Substitutions in an antibody Fv against a YlxR family protein

The target was a YlxR family protein from Mesomycoplasma.

Target sequence: MKNNKSYSRKCIFTGEILEIDKLLRFTKNKSNIVIFDKDKNLQGRGSYLKNDFEIVTKALDKKSFNRSFKMNISKENYEELRKEVILFYGKN

Starting Fv, with its heavy chain (HC) and light chain (LC) each numbered sequentially: VH: QVQLVQSGAELKKPGASVKLSCKASGYTFTDFFISWVKQATGQGLEWIGEIQPDSGRTYYNEKFKGRATLTADKSTSTAYMELRSLRSEDSAVYFCARETDDNYFDIWGTGTTVTVSS VL: DIQMTQSPSSLSASVGDRVTITCKASDHINKKLAWYQQKPGQAPRLLISGASTLQTGVPSRFSGSGTGKDYTLTISSLQPEDFATYYCQQVLLSPYTFGGGTKVEIK

Co-folded model of the target and the binder:
């Protein structure tokens, strides 16, 4: 069994504190682009959303990362994240 | 002076359609969702659905899906709700409301009364 | 869908009274709850967001509390302009459902 850290984080959209396996992770790279960290293995500060398709897509539509990462995230970045989330959940 | 100004009262017969408007001013229209809410005379509030004006994406209360259509015109900062196949129970005041990023309805429109009578 | 049960449906009170209105959700809503005031012939007005955050311009006699499924709106000293109908609304998951309302009337 691998060393898995079990920890809790706040969903930035609902405010719920959930164990990490109930959350999706997003991080900001050095170019200030928000990345969907679906394997939870990228470096950097994370922002988390409850692992629920409606919650995640609504949070993207409401530009929730602007507050959590304290910057204006581009419309293009949000649309790319939305596409990745749709694929992640197997929806077209 | 953020405000939502709604179209005037409508008198309709059963089976007809109505299209209500909600004109936004005093803020950037494409930054906020617009929700629509029904209030039958002397009754409570019922959420109909919402639209993201920037993308045109809509989300509906299942009760109204198939009869209600939400649209937005970015060039005029106006949201619309069309309700088809009107019935007497559709007689109500219909409100539009601006949603905050946290989904609270912080600014409400003036309301439009729709009366459906045979 | 998350159902919101609001009680009482109506109450009679005098100016100066402490009024408490309750709202129970059918599932945990994590303080994603709003309170609205509506006077006859008017649109609702947002009073409280996030279960307890008072909106700008709302008098400090209004307060909200609660967690999980159970929430309250309190008016500490009722004023003549507070006679209205009050609604709770959950905003965690669509459809964003309202409570049935509480009409506060002059005794």
């Amino acid at each position: 069994m691998k060393n898995n850290k079990s920890y809790s984080r706040k969903c930035i959209f609902t405010g719920e504190i959930l164990e990490i396996d109930k959350l999706l992770r997003f991080t900001k790279n050095k170019s200030n682009i928000v990345i969907f960290d679906k394997d939870k293995n990228l470096q950097g500060r994370g922002s988390y959303l409850k692992n629920d398709f409606e919650i995640v897509t609504k949070a993207l539509d409401k530009k929730s990362f602007n507050r959590s990462f304290k910057m204006n995230i581009s419309k293009e970045n949000y649309e790319e994240l939305r596409k990745e989330v749709i694929l992640f959940y197997g929806k077209n | 002076q953020v405000q939502l100004v709604q179209s005037g009262a409508e008198l309709k017969k059963p089976g007809a359609s109505v299209k209500l408007s909600c004109k936004a001013s005093g803020y950037t229209f494409t930054d906020f969702f617009i929700s629509w809410v029904k209030q039958a005379t002397g009754q409570g509030l019922e959420w109909i659905g919402e639209i993201q004006p920037d993308s045109g994406r809509t989300y509906y209360n299942e009760k109204f899906k198939g009869r209600a259509t939400l649209t937005a015109d970015k060039s005029t900062s106006t949201a619309y709700m069309e309700l088809r196949s009107l019935r007497s129970e559709d007689s109500a005041v219909y409100f539009c409301a601006r949603e905050t990023d946290d989904n609270y309805f912080d600014i409400w429109g003036t309301g439009t009364t729709v009366t459906v009578s045979s | 869908d998350i159902q919101m049960t609001q009680s009482p449906s109506s109450l009679s009170a005098s100016v100066g009274d402490r009024v408490t209105i309750t709202c129970k959700a059918s599932d945990h809503i994590n303080k994603k709850l709003a309170w609205y005031q509506q006077k006859p012939g008017q649109a609702p007005r947002l009073l409280i967001s996030g279960a307890s955050t008072l909106q700008t311009g709302v008098p400090s006699r209004f307060s909200g509390s609660g967690t999980g499924k159970d929430y309250t709106l309190t008016i500490s000293s009722l004023q003549p302009e507070d006679f209205a109908t009050y609604y709770c609304q959950q905003v965690l998951l669509s459809p964003y459902t309202f409570g049935g309302g509480t009409k506060v009337e002059i005794k």

Every structure, and every judgment that binding rose, fell or held steady, was computed rather than measured.

The first variant combined LC N30A and LC L93E. LC N30, in CDR-L1, had hydrogen-bonded to the backbone of target T14 and G15 and rested against E16, while LC L93, in CDR-L3, lay against target I55. The variant's predicted grip on the target was looser than before, so the starting design remained the incumbent, the best so far and the basis for the next variant. No reliable bound structure emerged. Either the loss of the asparagine's amide or a new charge beside the nonpolar I55 could have been responsible.

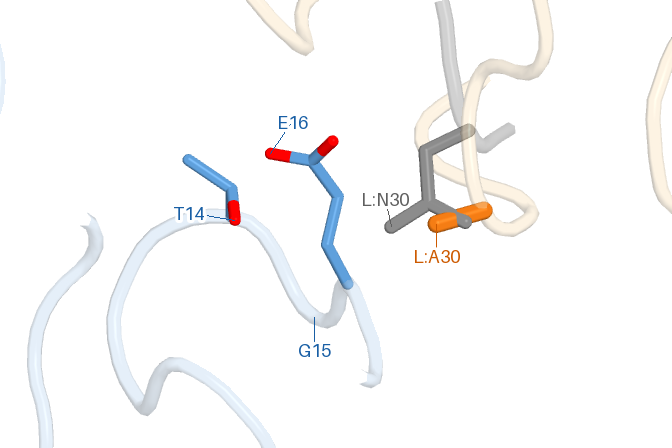
LC N30A beside target T14, G15 and E16, with the old side chain in gray, the new one in orange and the target's residues in blue. Only one of the repeated predictions is pictured each time, with dashes for its possible hydrogen bonds; a bond that most other predictions lack is treated as absent in the text.

HC D102F put an aromatic ring in CDR-H3, where the aspartate had formed a salt bridge with target R67. Applied to this binder, the substitution was predicted to be highly detrimental to binding, and it was set aside. The Fv could not be placed with confidence. Plausibly, the starting interface depended on that charge pair and had nothing to make up for its loss.

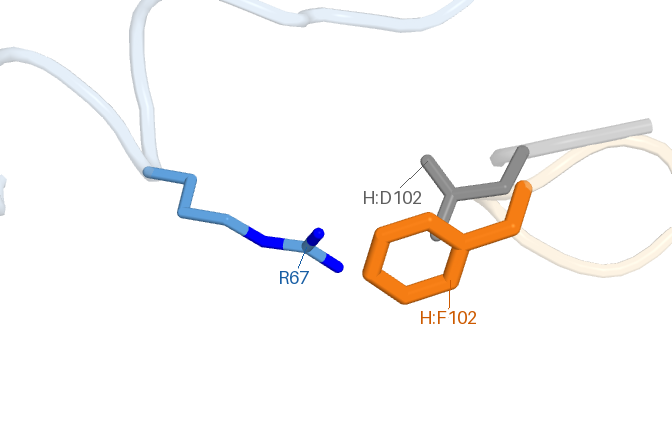
HC D102F shown with target R67.

The next variant paired HC F33Y with HC N103D. HC F33, in CDR-H1, had lain against K58, D61 and K62 on a target helix, and HC N103, in CDR-H3, had hydrogen-bonded to the same K62. With both substitutions present, computed binding appeared greatly diminished, and the incumbent stood. An aspartate near a lysine might have looked attractive, but there was no dependable model of the contacts, and this variant could not separate the two effects.

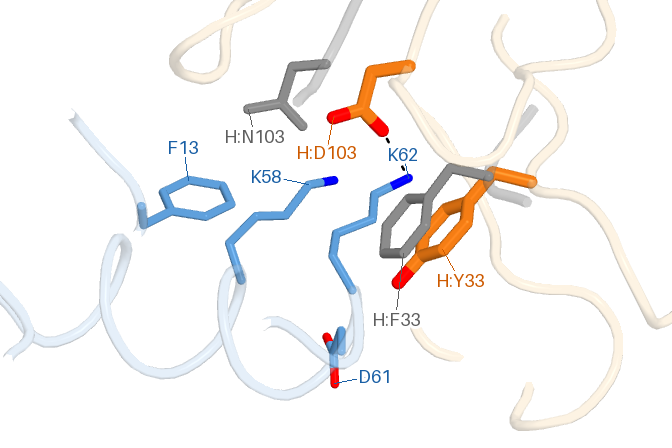
HC F33Y and HC N103D among target F13, K58, D61 and K62.

HC R57H changed a CDR-H2 arginine that had formed salt bridges with target D61 and E79 while pressing against the positively charged target R82. This form of the binder was predicted to grip more tightly, and it became the incumbent. HC H57 lay against target D61 and R82 and hydrogen-bonded to both. Elsewhere, HC Y59 gained contact with target E54, while LC K32 lost its hold on target F13 and T14. Histidine is mostly neutral and can both donate and accept hydrogen bonds, so it probably suited a site with an acid and a base side by side, where arginine had paid for its salt bridges with repulsion.

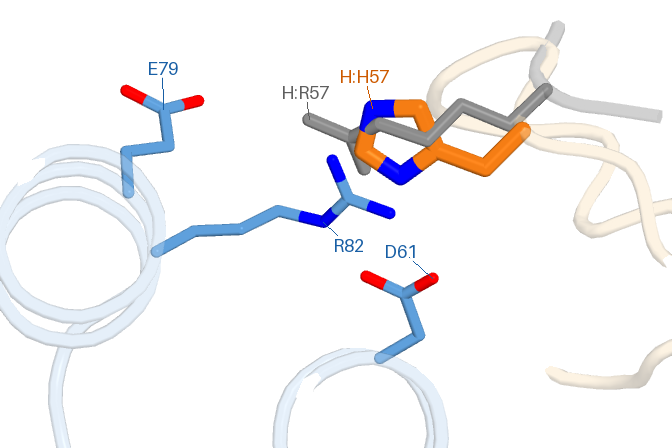
HC R57H with target D61, E79 and R82.

On the HC R57H background, HC F33Y was combined with LC K32R. HC F33 now rested on target D61 and K62, and LC K32, in CDR-L1, only grazed target F13 and T14. The modelled grip was far looser than before, and neither substitution was kept. With no trustworthy complex, the contacts offered no explanation.

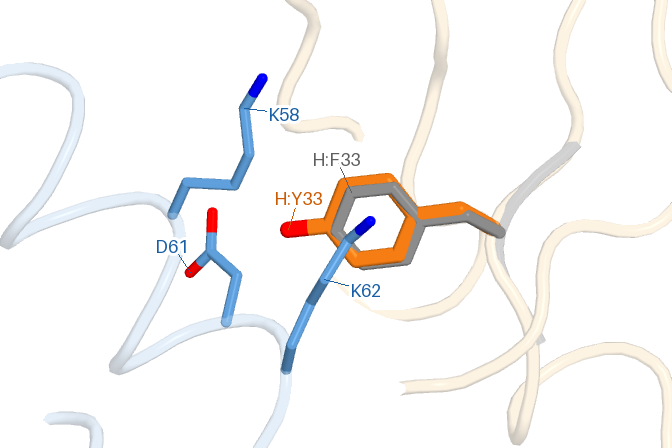
HC F33Y near target K58, D61 and K62.

LC K32R was then made alone, replacing the lysine at the fringe of target F13 and T14. It was predicted to be severely detrimental to binding and was dropped. The bound arrangement was uncertain. Since the charge was preserved, the larger guanidinium group was presumably hard to accommodate in this particular background.

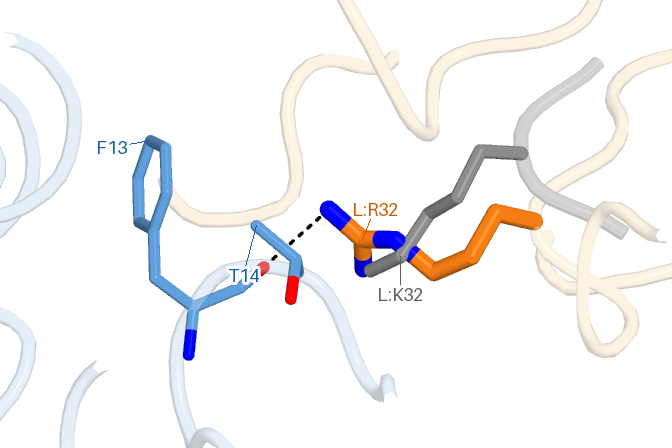
LC K32R next to target F13 and T14.

Another variant joined HC F33Y to LC N30S. In the incumbent, the phenylalanine touched target D61 and K62, and the asparagine hydrogen-bonded to the backbone of target G15. In the presence of this pair, predicted binding fell sharply, leaving the incumbent in place. No clear binding mode was found. Serine may have been too short to reach the target backbone, but its effect was not isolated.

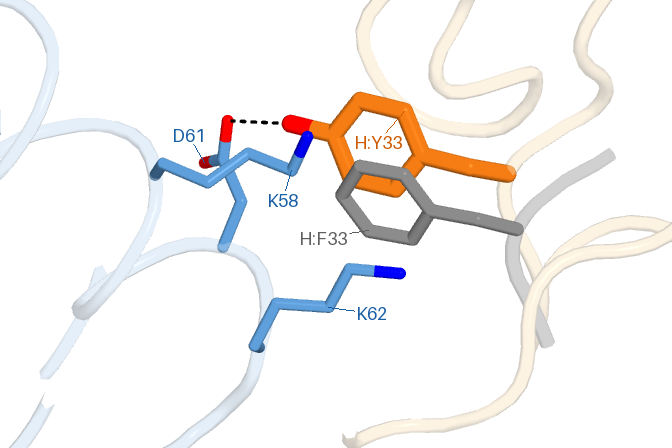
HC F33Y alongside target K58, D61 and K62.

HC D54L exchanged a CDR-H2 aspartate, the salt-bridge partner of target K75, for a nonpolar side chain of similar shape. The resulting binder was expected to grip much less tightly and was discarded. Its position on the target was unresolved, but the likely cost was leaving K75 without a countercharge while putting leucine in polar surroundings.

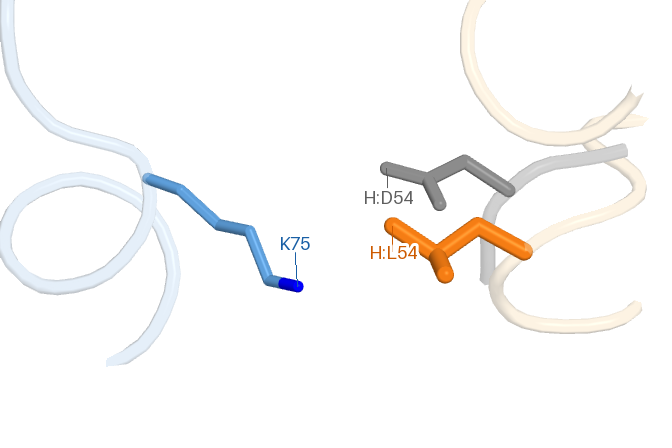
HC D54L shown with target K75.

HC Q52F, also in CDR-H2, replaced a glutamine that had leaned on target D61 and hydrogen-bonded to its backbone. The variant's computed grip was far looser than the incumbent's, so the glutamine stayed. No convincing complex was obtained. A phenyl ring could not have supplied that hydrogen bond, and it may have been an awkward neighbor for the acidic D61.

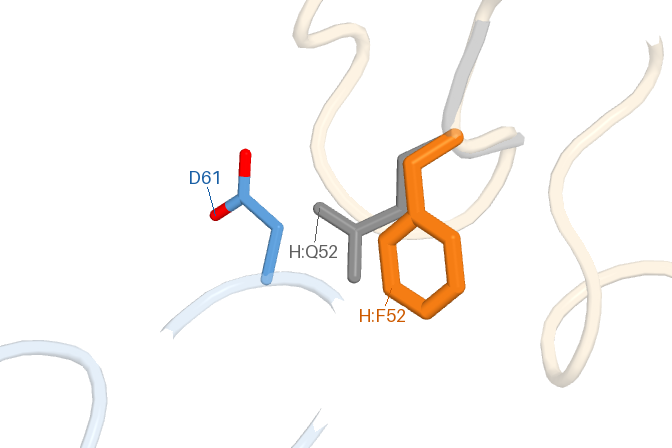
HC Q52F beside target D61.

HC Q52F was next paired with LC K32R, altering both the glutamine at target D61 and the lysine that skimmed target F13 and T14. Together they were predicted to be very harmful to binding, and the incumbent was unchanged. New contacts could not be assigned. Each substitution had fared badly alone on this background, and neither rescued the other.

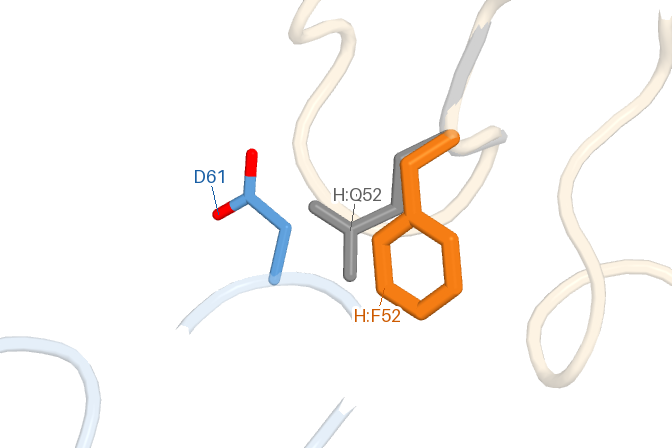
HC Q52F in relation to target D61.

HC F33Y by itself added a hydroxyl to the ring that sat against target D61 and K62. With tyrosine there, modelled binding appeared greatly diminished, and phenylalanine was retained. This substitution was therefore enough to cause a large predicted loss, and it may have accounted for much of the damage in the earlier pairs containing it. No reliable structure showed why, although the hydroxyl may have lacked room against the helix.

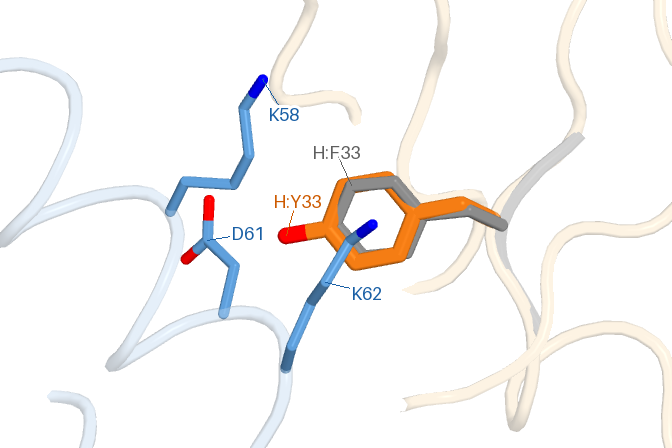
HC F33Y with target K58, D61 and K62.

LC L93H replaced the CDR-L3 leucine, which by now made only glancing contact with target I55. The LC L93H form was predicted to grip more tightly and became the incumbent, carrying HC R57H with it. LC H93 nestled against target K50 and I55 and hydrogen-bonded to K50. In addition, LC N30 and LC L92 came against target E16, and LC K32 regained contact with target T14. The imidazole probably suited this mixed patch by offering a flat face to the isoleucine and a hydrogen-bond acceptor to the lysine.

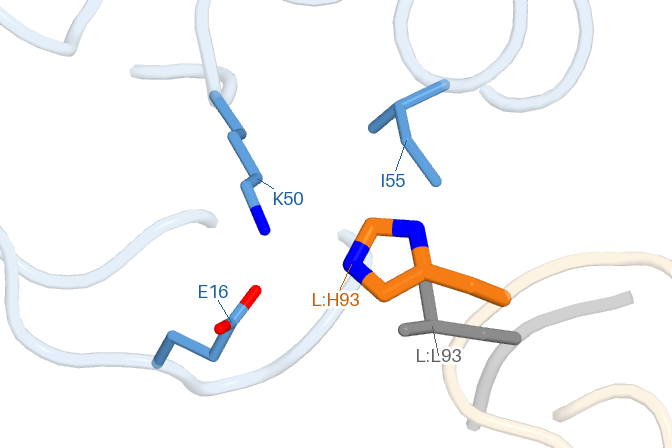
LC L93H among target E16, K50 and I55.

HC E99R reversed the charge of a CDR-H3 glutamate that had formed a salt bridge with target K62. The predicted grip was much looser than before, and the variant was rejected. Although its bound geometry was uncertain, electrostatics suggested a reason: an attraction to K62 had probably become a repulsion, with target K58 also nearby.

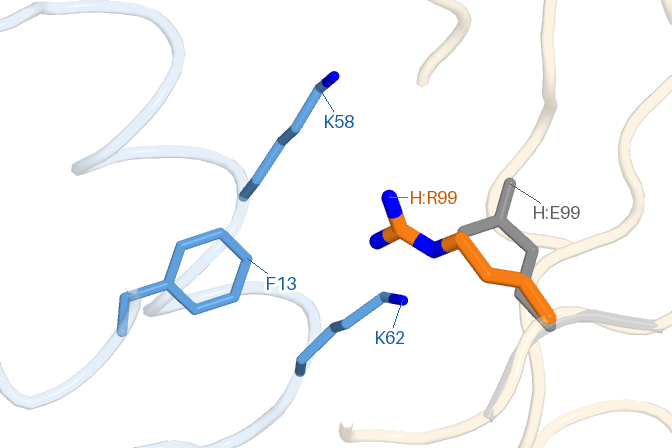
HC E99R near target F13, K58 and K62.

HC Y59R altered a CDR-H2 tyrosine that had lain across target E54 and K58 and hydrogen-bonded to T57 and D61. The substitution was predicted to be roughly neutral for binding and was not adopted. HC R59 still touched target K58 and made a salt bridge with D61, but it came close to the like charge of R82. HC F33, HC E99 and HC N103 all gained contacts with target K58, while LC H93 lost its hydrogen bond to target K50. The gains and losses seem to have cancelled.

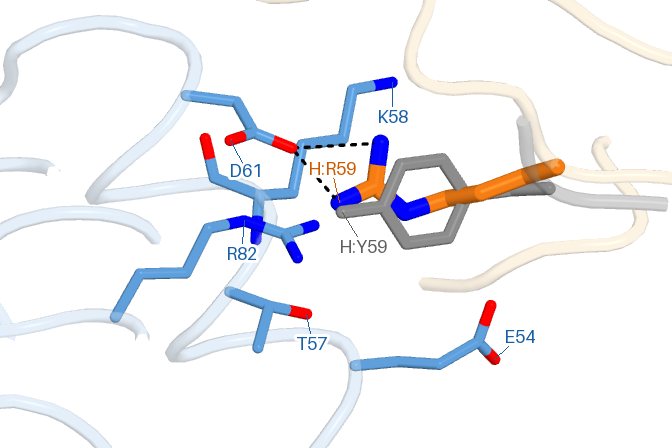
HC Y59R with target E54, T57, K58, D61 and R82.

HC Q52F was then combined with the reversion HC H57R. In this incumbent, HC Q52 only brushed target D61, whereas HC H57 touched and hydrogen-bonded to target D61 and R82. In the presence of the pair, computed binding appeared diminished, and the incumbent held. HC F52 settled against target D61, and HC R57 formed a salt bridge with that aspartate but again lay against target R82. Renewed repulsion would agree with the earlier result at HC position 57, though the phenylalanine may also have contributed.

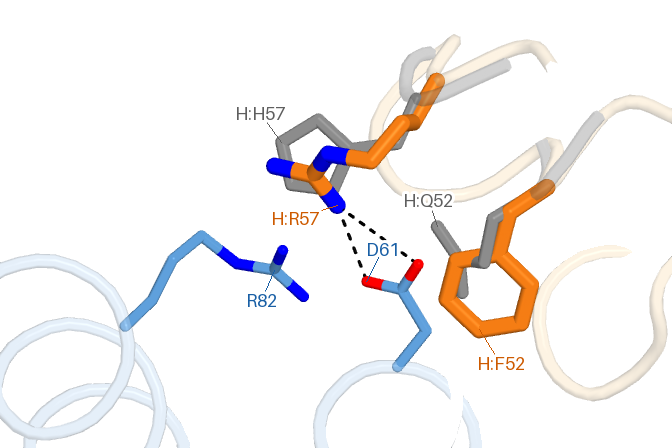
HC H57R and HC Q52F beside target D61 and R82.

HC F33P put proline in place of the aromatic residue that covered target D61 and K62. This form was predicted to grip far less tightly and was not kept. No dependable placement resulted. Proline offered much less contact surface and may also have distorted the CDR-H1 backbone. Together with the tyrosine result, this suggested a position sensitive to the exact shape of its side chain.

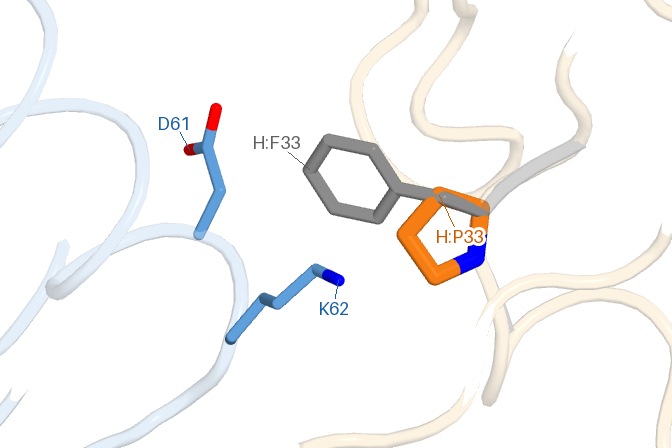
HC F33P next to target D61 and K62.

HC D102F and LC K32R were made together on the incumbent carrying HC R57H and LC L93H. Here HC D102 had no persistent contact with the target, and LC K32 rested on target T14. The variant's predicted grip was tighter than before, and it became the incumbent. HC F102 lay against target F13 and R67, and the neighboring HC D101 gained a salt bridge with R67. LC R32 kept the contact with target T14 and hydrogen-bonded to the backbone of F13 and T14.

Each substitution had caused a large predicted loss when made alone on an earlier background. By this stage, however, HC D102 had no steady salt bridge to lose, and LC L93H may have seated the light chain so that arginine could reach the target backbone. The two new side chains might also have helped each other around target F13. Neither was tried alone on this background, so the credit belonged to the pair.

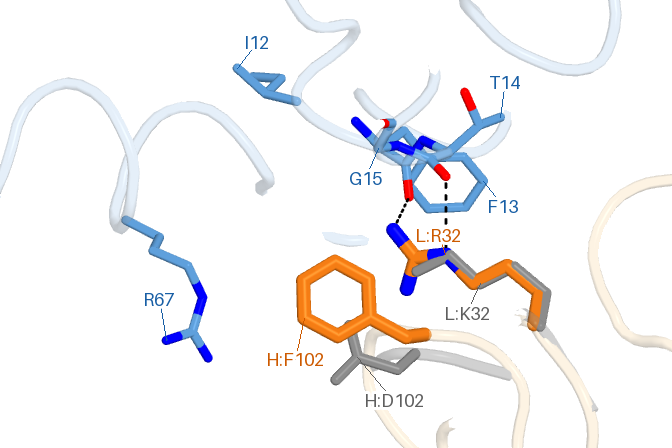
LC K32R and HC D102F among target I12, F13, T14, G15 and R67.

The best design overall thus carried HC R57H, HC D102F, LC K32R and LC L93H. It was predicted to bind far better than the starting Fv, with moderate confidence in the modelled interface.

Final sequence: VH: QVQLVQSGAELKKPGASVKLSCKASGYTFTDFFISWVKQATGQGLEWIGEIQPDSGHTYYNEKFKGRATLTADKSTSTAYMELRSLRSEDSAVYFCARETDFNYFDIWGTGTTVTVSS VL: DIQMTQSPSSLSASVGDRVTITCKASDHINKRLAWYQQKPGQAPRLLISGASTLQTGVPSRFSGSGTGKDYTLTISSLQPEDFATYYCQQVLHSPYTFGGGTKVEIK

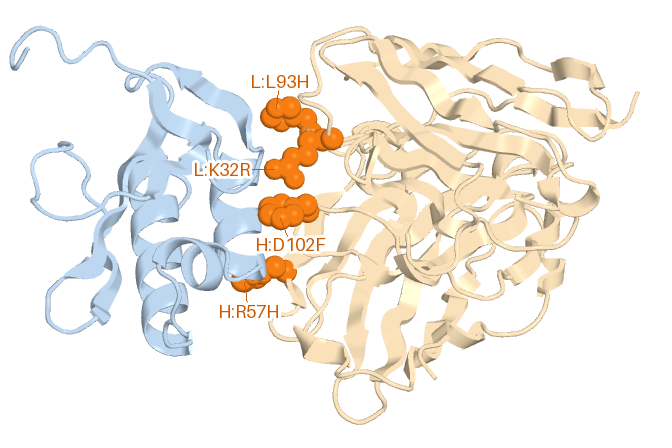
The whole final complex, with the target in pale blue, the binder in pale orange and the side chains that differ from the start as orange spheres.

Along the target's helices, the predictions favored acidic side chains facing basic ones: HC E99 at target K62 and HC D54 at target K75, accompanied by HC E50 at target K58 and HC D101 at target R67, which were never varied. They favored phenylalanine at HC position 33 against target D61 and K62, a hydrogen-bonding glutamine at HC position 52, and histidine at HC position 57 between target D61 and R82. Tyrosine and arginine served about equally at HC position 59.

Around target F13 to E16, the predictions favored aromatic HC F102 together with the backbone hydrogen bonds of LC R32, a benefit seen with both new histidines already present. LC N30 also bonded to this backbone, though it was only ever varied alongside another substitution. At target K50 and I55, the polar ring of LC H93 was preferred to leucine. The predictions argued against making HC position 54 nonpolar, putting positive charge at HC position 57 or 99, placing phenylalanine at HC position 52, and exchanging HC F33 for proline or even tyrosine.